The target is the Activator of Hsp90 ATPase homologue 1/2-like C-terminal domain-containing protein from the Bacteroidota/Chlorobiota group.

Target sequence: MKSNLQFDFQVDKETNTVKVQREFAADLDLTWDAWTKPEILDQWWAPKPYKTVTKSMDFREGGMWLYYMISPEGDKHWCKNDYQTIHTKQNYSALDAFCDENGTTNTAMPRTLWTNTFTEQTADKTLVSIVAKYDSLADLEKVIEMGFKEGFTMALGNLDEVLANSK

Starting minibinder: DDDEDVTDLTNEEYQERMARNAERLLRRVEREVDEIGGEKAEAARADIRAAEYERRSNYFFFLVLLMQILVKYLGQ

Predicted structure:
């Protein structure tokens, strides 16, 4: 059903980035909402078997999305995005972190600078261009070793399911 | 419905890759902890045991906890 949708995942060790090109079968507005509305993020952001639960989300420059991923056994893992730049329905950037329930950054873990760009391909198809940047090659290698490619690929597949059910 | 072939990572493939990643990292952490010895090593081993509880539910946050142990005790 979605075999025609672009998906490219590249690791660039020279710039300490992961670059993803992913098409979704949804219009620009819905695809933008999938990254910016907590009721949609909660449905797809976490790789199975985790679920995302948003505690709070203030989607504006300088705002924060505070959430946790919860296991089937009930273990909560807190995360956040600190929003930097926002150009509505075009692109935004955010600095993520593992954190505590109050949003205090866990400095033992790498942070990712996300830059997400949304490009209308057709009335019903949107390309999301994702750049995940790390402070060092060592940090990039840590997140790859933790299974970032596998987990994010699964999460993006969850979004395909959410979008299919929204129609 | 049926056509997640291009974008798919099956749950089985995901779990297999995560399991390999976890075992590799755990072996590294255990080796480095053994090298430091003493009370610091014993504290690190306690944290490894606590992290292994998370391993039984899934591998992703087990890997996160192992990375935290590397930073906390081993400066990595």
């Amino acid at each position: 059903m979605k075999s025609n949708l672009q998906f490219d995942f590249q690791v660039d060790k020279e710039t300490n980035t992961v670059k993803v090109q992913r098409e979704f079968a949804a219009d620009l507005d819905l695809t933008w909402d999938a990254w910016t509305k907590p009721e949609i993020l909660d449905q797809w952001w976490a790789p199975k078997p985790y679920k995302t639960v948003t505690k709070s989300m203030d989607f504006r420059e300088g705002g924060m999305w505070l959430y946790y991923m919860i296991s089937p056994e009930g273990d909560k893992h807190w995360c956040k995005n600190d929003y930097q730049t926002i150009h509505t329905k075009q692109n935004y950037s955010a600095l993520d972190a593992f954190c505590d329930e109050n949003g205090t950054t866990n400095t033992a873990m790498p942070r990712t600078l996300w830059t997400n760009t949304f490009t209308e391909q057709t009335a019903d198809k949107t390309l999301v261009s994702i750049v995940a940047k790390y402070d060092s090659l060592a940090d990039l290698e840590k997140v790859i070793e933790m299974g970032f490619k596998e987990g994010f690929t699964m999460a993006l597949g969850n979004l395909d399911e959410v979008l299919a059910n929204s129609k | 419905d049926d056509d997640e072939d291009v974008t798919d990572l099956t749950n089985e493939e995901y779990q297999e890759r995560m399991a390999r990643n976890a075992e590799r990292l755990l072996r590294r952490v255990e080796r480095e902890v053994d090298e430091i010895g003493g009370e610091k090593a014993e504290a690190a081993r306690a944290d490894i045991r606590a992290a292994e509880y998370e391993r039984r539910s899934n591998y992703f946050f087990f890997l996160v906890l192992l990375m935290q142990i590397l930073v906390k005790y081993l400066g990595q």

All structures and binding changes described here are computational predictions, not measurements.

## Mutant 1: N21S/N58V

In the starting binder, N21 on helix 1 hydrogen bonds to the backbone of target E145, and loop residue N58 to target Y50. N21S/N58V is likely a setback, so the start remains the current lead. The mutant has no reliable pose. Losing either hydrogen bond could be responsible.

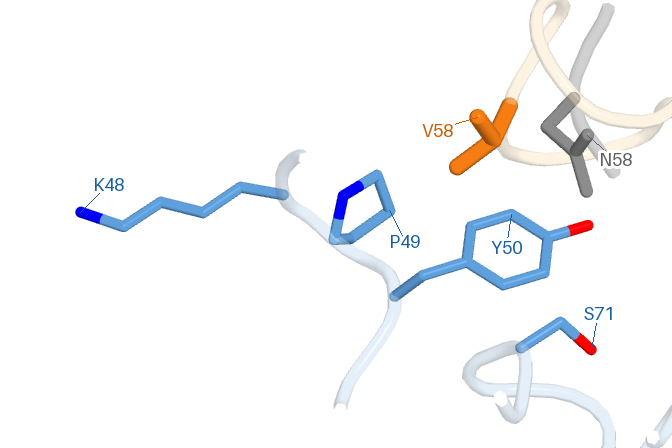
N58V near target P49 and Y50, with the old side chain in gray, the new one in orange and target residues in blue. Dashes in these pictures mark polar contacts in a single prediction; some don't hold up in repeat predictions, and the text doesn't count them.

## Mutant 2: M67Y

M67, on binder helix 3, lies against target M109, K142, E145 and M146. Predicted affinity following M67Y turns out about unchanged, and methionine stays. The tyrosine keeps most of that packing and hydrogen bonds to target E145, suggesting that another large, mostly nonpolar side chain can do the same job.

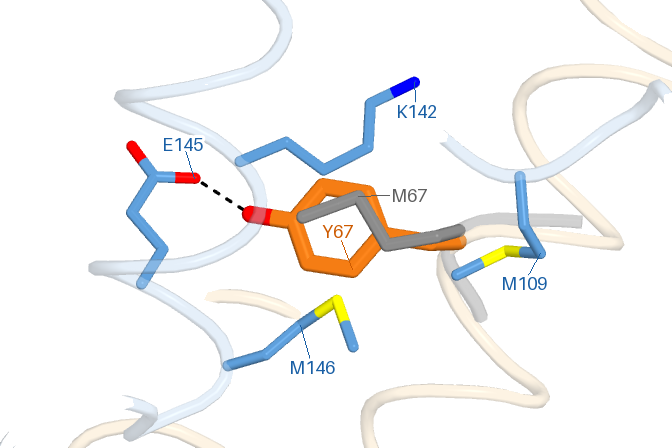
M67Y among target M109, K142, E145 and M146.

## Mutant 3: L25V

L25, on binder helix 1, only grazes target E145. L25V leaves the modelled hold on the target much as it was, and is not kept. Valine does rest against E145, but a small hydrocarbon group probably gains little from meeting a charged residue.

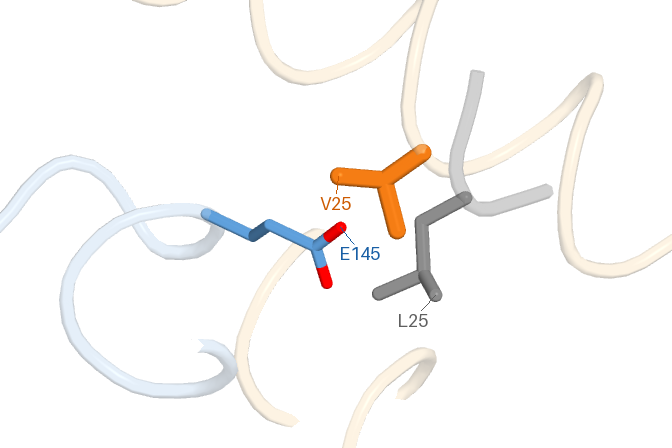
L25V beside target E145.

## Mutant 4: N21K

This substitution replaces binder N21 alone, with its hydrogen bond to the backbone of target E145. In the model, N21K seems to help binding greatly, and the mutant becomes the current lead. The lysine hydrogen bonds to the backbone of target I144, lies over G147 and forms a salt bridge with E150. Its reach and positive charge probably suit this acidic patch. The binder's N-terminal loop also gains contacts, through D2 with target K149 and through V6 with target F9 and K149.

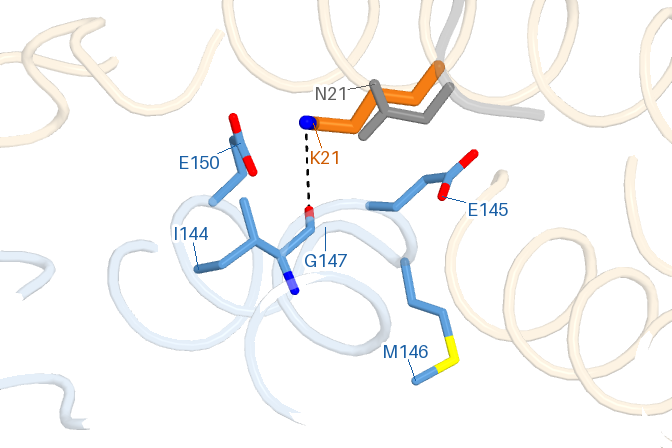
N21K with target I144, E145, G147 and E150.

## Mutant 5: T7Y

T7, in the binder's N-terminal loop, rests on target F7. T7Y is likely a step back from the current lead. The tyrosine touches target F7 and D8 and hydrogen bonds to the backbone of F9. However, binder V6 leaves F9, and binder R17 loses its salt bridge to target E150. Fitting the ring may cost more elsewhere than it earns locally.

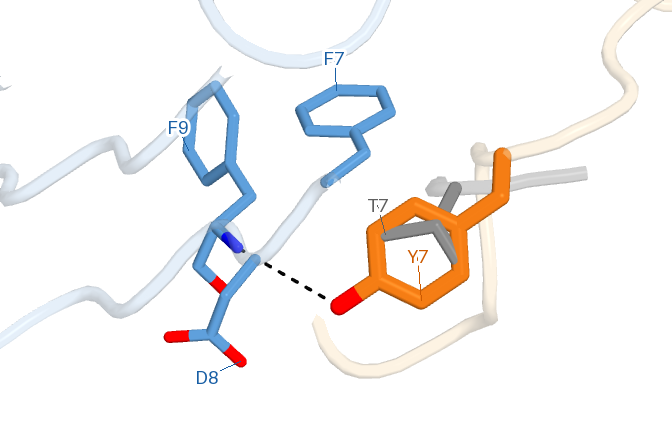
T7Y alongside target F7, D8 and F9.

## Mutant 6: D1Y/D2Y

At the binder's tip, D1 brushes target K149, while D2 makes a backbone hydrogen bond to it and a salt bridge with target K13. Computed affinity following D1Y/D2Y turns out lower. Neither tyrosine finds a lasting contact, which suggests that an acidic tip suits these lysines better than an aromatic one.

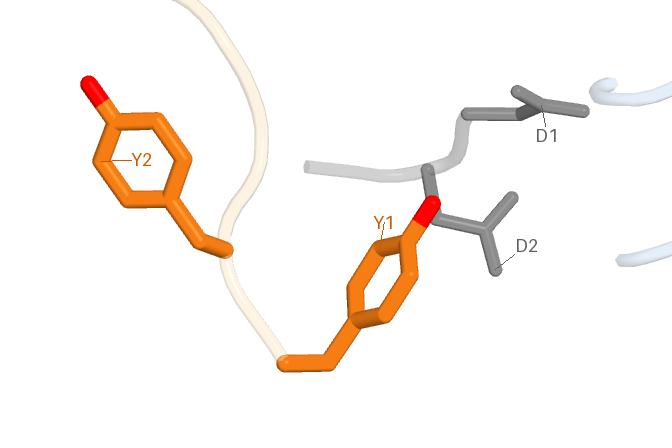
D1Y/D2Y, with the old binder overlaid on the new pose and no target residue near enough to draw.

## Mutant 7: V6D

Binder V6, in the same loop, nestles against target F9, K149 and T153. V6D leaves the predicted hold looser than that of the current lead. The aspartate only skims target F7 and K149, and binder D2, R17 and R56 each lose an interaction. Despite the nearby lysine, this site appears to call for nonpolar packing.

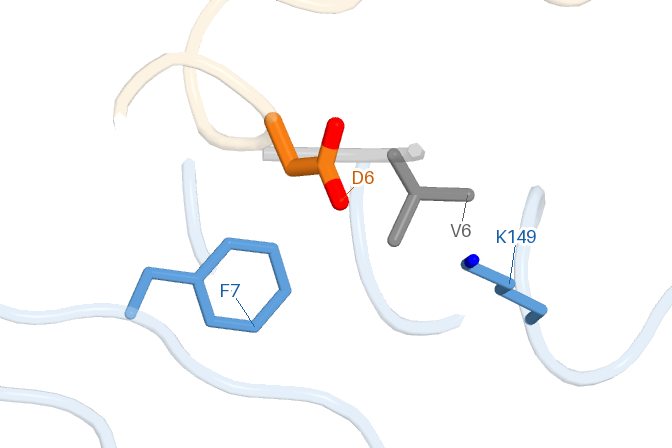
V6D near target F7 and K149, with the old binder overlaid on the new pose.

## Mutant 8: E54A

E54, on binder helix 2, hydrogen bonds to target Y50 but sits close to the like charge of target D75. E54A seems to hurt predicted binding badly. No dependable pose emerges, so the reason is uncertain, but the hydrogen bond and packing may well outweigh the repulsion.

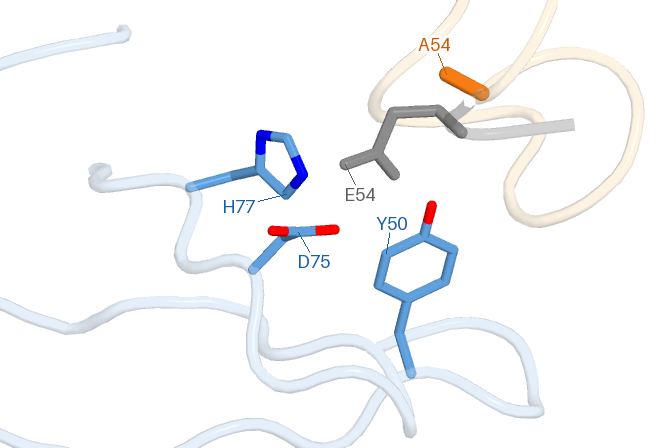
E54A overlaid on the earlier design's pose, with target Y50, D75 and H77.

## Mutant 9: E4D/Q76L

At opposite ends of the binder, E4 and Q76 make backbone hydrogen bonds to target K149 and K142, respectively. E4D/Q76L is likely a major setback. L76 keeps its bond, whereas D4 hardly reaches K149, and binder D2 and V6 lose contacts too. That points toward a loosened N-terminal loop, although the pair cannot be separated.

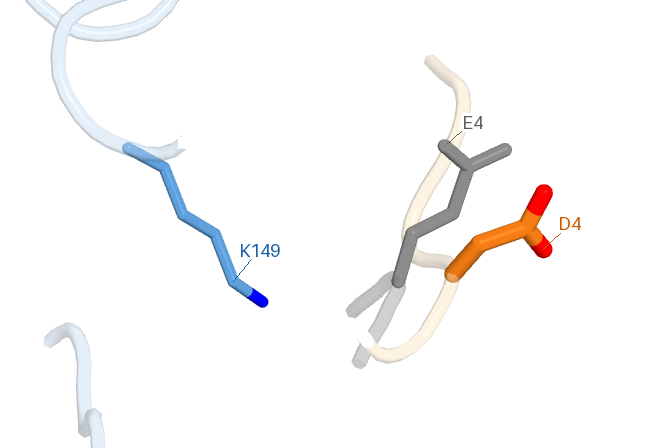
E4D beside target K149.

## Mutant 10: L9N/Y14N

Binder L9, in the loop, and Y14, on helix 1, both press against target E150 and M154. Predicted affinity following L9N/Y14N turns out far lower. N14 still meets both residues, but N9 has no stable partner, and binder D2, E4 and V6 lose contacts. Small polar side chains probably cover the target's methionine poorly.

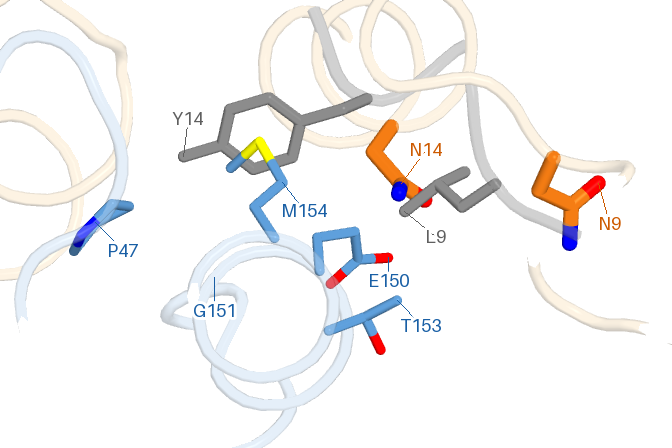
L9N/Y14N with target E150, G151 and M154.

## Mutant 11: M18S/M67S

M18, on binder helix 1, covers target G147, while binder M67 spans target M109, K142, E145 and M146. M18S/M67S leaves the computed hold far looser than the current lead's. The mutant cannot be placed with confidence. Serine is presumably too short and polar to replace the packing at one or both sites.

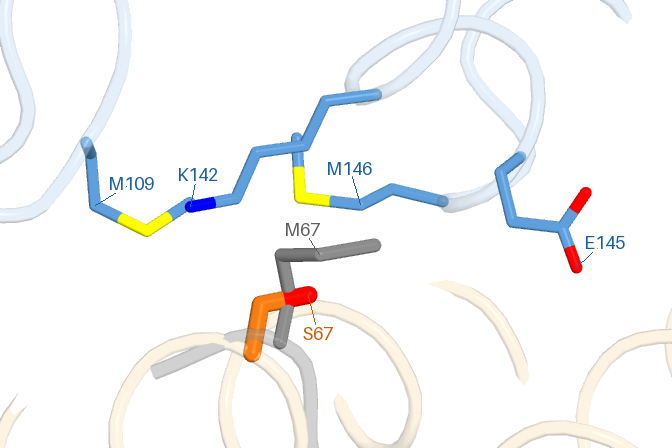
M67S with target M109, K142, E145 and M146.

## Mutant 12: M67K

Here binder M67 changes alone, in its site beside target M109 and M146. M67K seems to hurt modelled binding severely. The lysine keeps the same neighbors and even adds a salt bridge to target E145, so the contacts alone do not explain the drop. One possibility is the cost of placing a charge between methionines and next to target K142, a cost that neutral tyrosine avoids.

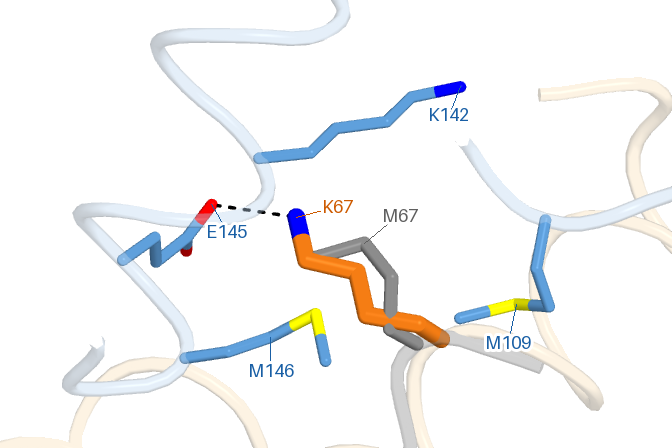
M67K among target M109, K142, E145 and M146.

## Mutant 13: V6N/R17P

Binder V6 touches target F9, K149 and T153, and R17, on binder helix 1, forms a salt bridge with target E150. V6N/R17P is likely a large step backward. N6 makes no lasting contact, its loop neighbors lose theirs, and P17 touches E150 without pairing charges. Proline may also distort the helix, but either substitution could contribute.

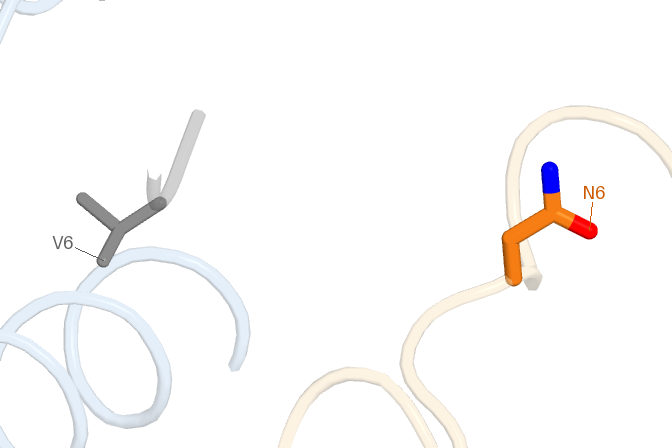
V6N, with the old binder overlaid on the new pose and no target residue within drawing range.

## Mutant 14: V6S/Y14V

This pair shrinks binder V6, which sits on target F9, K149 and T153, and binder Y14, which covers target E150 and M154. Expected affinity following V6S/Y14V turns out lower. S6 trades its packing for a backbone hydrogen bond to K149. V14 keeps its partners, but binder L9 and K21 lose interactions with E150. Reduced nonpolar bulk may unsettle the whole patch.

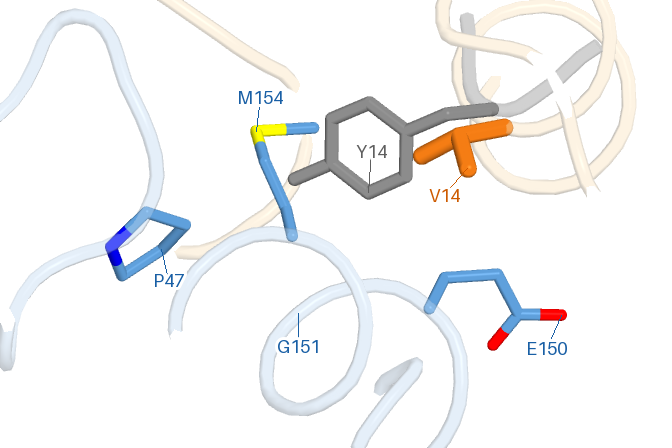
Y14V with target P47, E150, G151 and M154.

## Mutant 15: Y53R

Y53, on binder helix 2, has no consistent contact with the target. Y53R leaves the predicted hold tighter, and joins N21K in the current lead. The arginine forms a salt bridge with target D75, although binder R56 and S57 give up some packing. The new charge pair is the likely gain, and it may also offset the repulsion between D75 and binder E54.

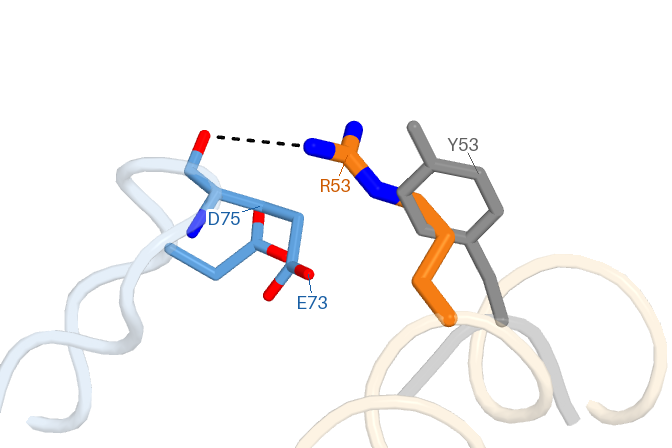
Y53R near target E73 and D75.

## Mutant 16: T7V

In the current lead, binder T7 lies against target F7 and D8. T7V seems to hurt computed binding. Valine retains only F7, and binder L9 slips off target M154. Since valine resembles threonine in size, the hydroxyl may matter. Taken with T7Y, this suggests a preference for a side chain both small and polar.

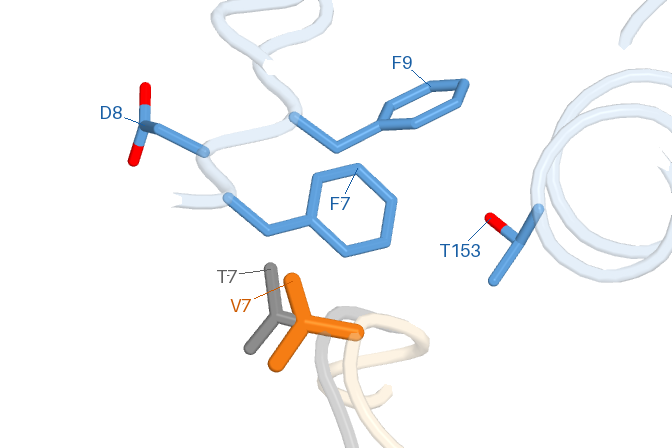
T7V with target F7, D8, F9 and T153.

## Mutant 17: V64W/Q68W

On binder helix 3, V64 contacts target F98 and M146, and Q68 contacts target M109. V64W/Q68W is likely a serious setback. The tryptophans keep those partners, but binder M67 loses M109 and binder V71 loses target A108. Two bulky rings a turn apart may prop the helix away from the surface.

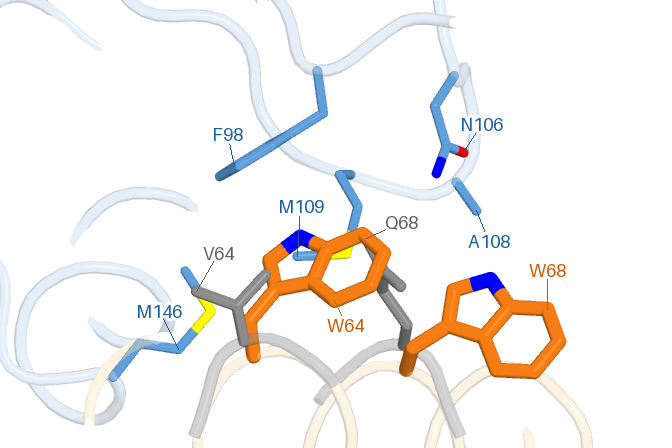
V64W/Q68W with target F98, A108, M109 and M146.

## Mutant 18: N58G/F62Y

Binder loop residue N58 now hydrogen bonds to the backbone of target K48 and leans on P49 and Y50. F62, on binder helix 3, has no regular target partner. Predicted affinity following N58G/F62Y turns out higher, and both substitutions are kept. Binder G58 and F61 make backbone hydrogen bonds to target Y50, which Y62 only grazes. Binder Y14 and E54 also gain packing, on target G151 and H77 respectively. Glycine's flexibility may let the loop settle around Y50, though neither substitution is tested alone.

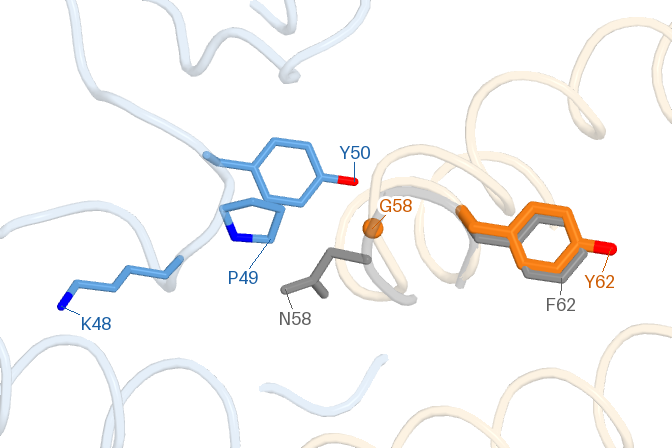
N58G/F62Y with target K48, P49 and Y50.

## What the target wants

The best design overall carries N21K/Y53R/N58G/F62Y. It has a confidently modelled interface and is predicted to bind far better than the start.

Final sequence: DDDEDVTDLTNEEYQERMARKAERLLRRVEREVDEIGGEKAEAARADIRAAERERRSGYFFYLVLLMQILVKYLGQ

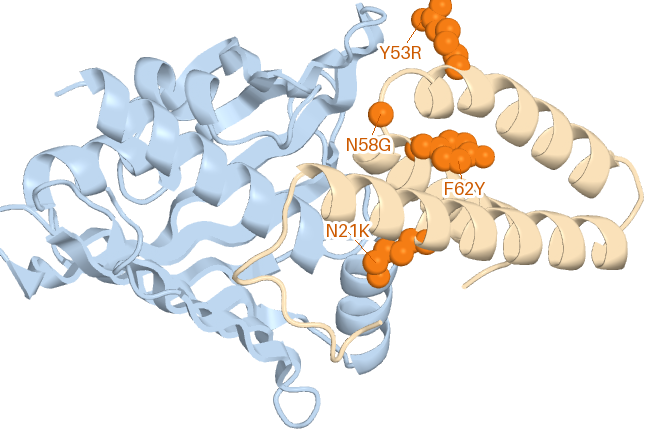
The final complex, with the target in pale blue, the binder in pale orange and side chains that differ from the start as orange spheres.

The predictions favor long, positive binder side chains facing the target's acids: lysine at 21, by the backbone of target I144 and near E150, and arginine at 53 for target D75. Binder R17 and R28 add salt bridges to target E150 and E145. Around target Y50, the predictions favor keeping binder E54 and pairing G58 with Y62. Binder F61, never varied, supplies aromatic packing there.

Nonpolar contacts carry much of the rest. Binder position 67 does best with a large, uncharged residue such as methionine or tyrosine, and position 6 with valine. Binder L9, Y14, M18 and a compact V64 also look worth keeping, though that evidence comes from paired substitutions. In the N-terminal loop, an acidic tip and threonine at 7 are preferred.

The binder changes to avoid, by these predictions, are lysine at 67, alanine at 54, polar residues at 6, tryptophans together at 64 and 68, and substitutions that gain a local contact while dislodging their neighbors.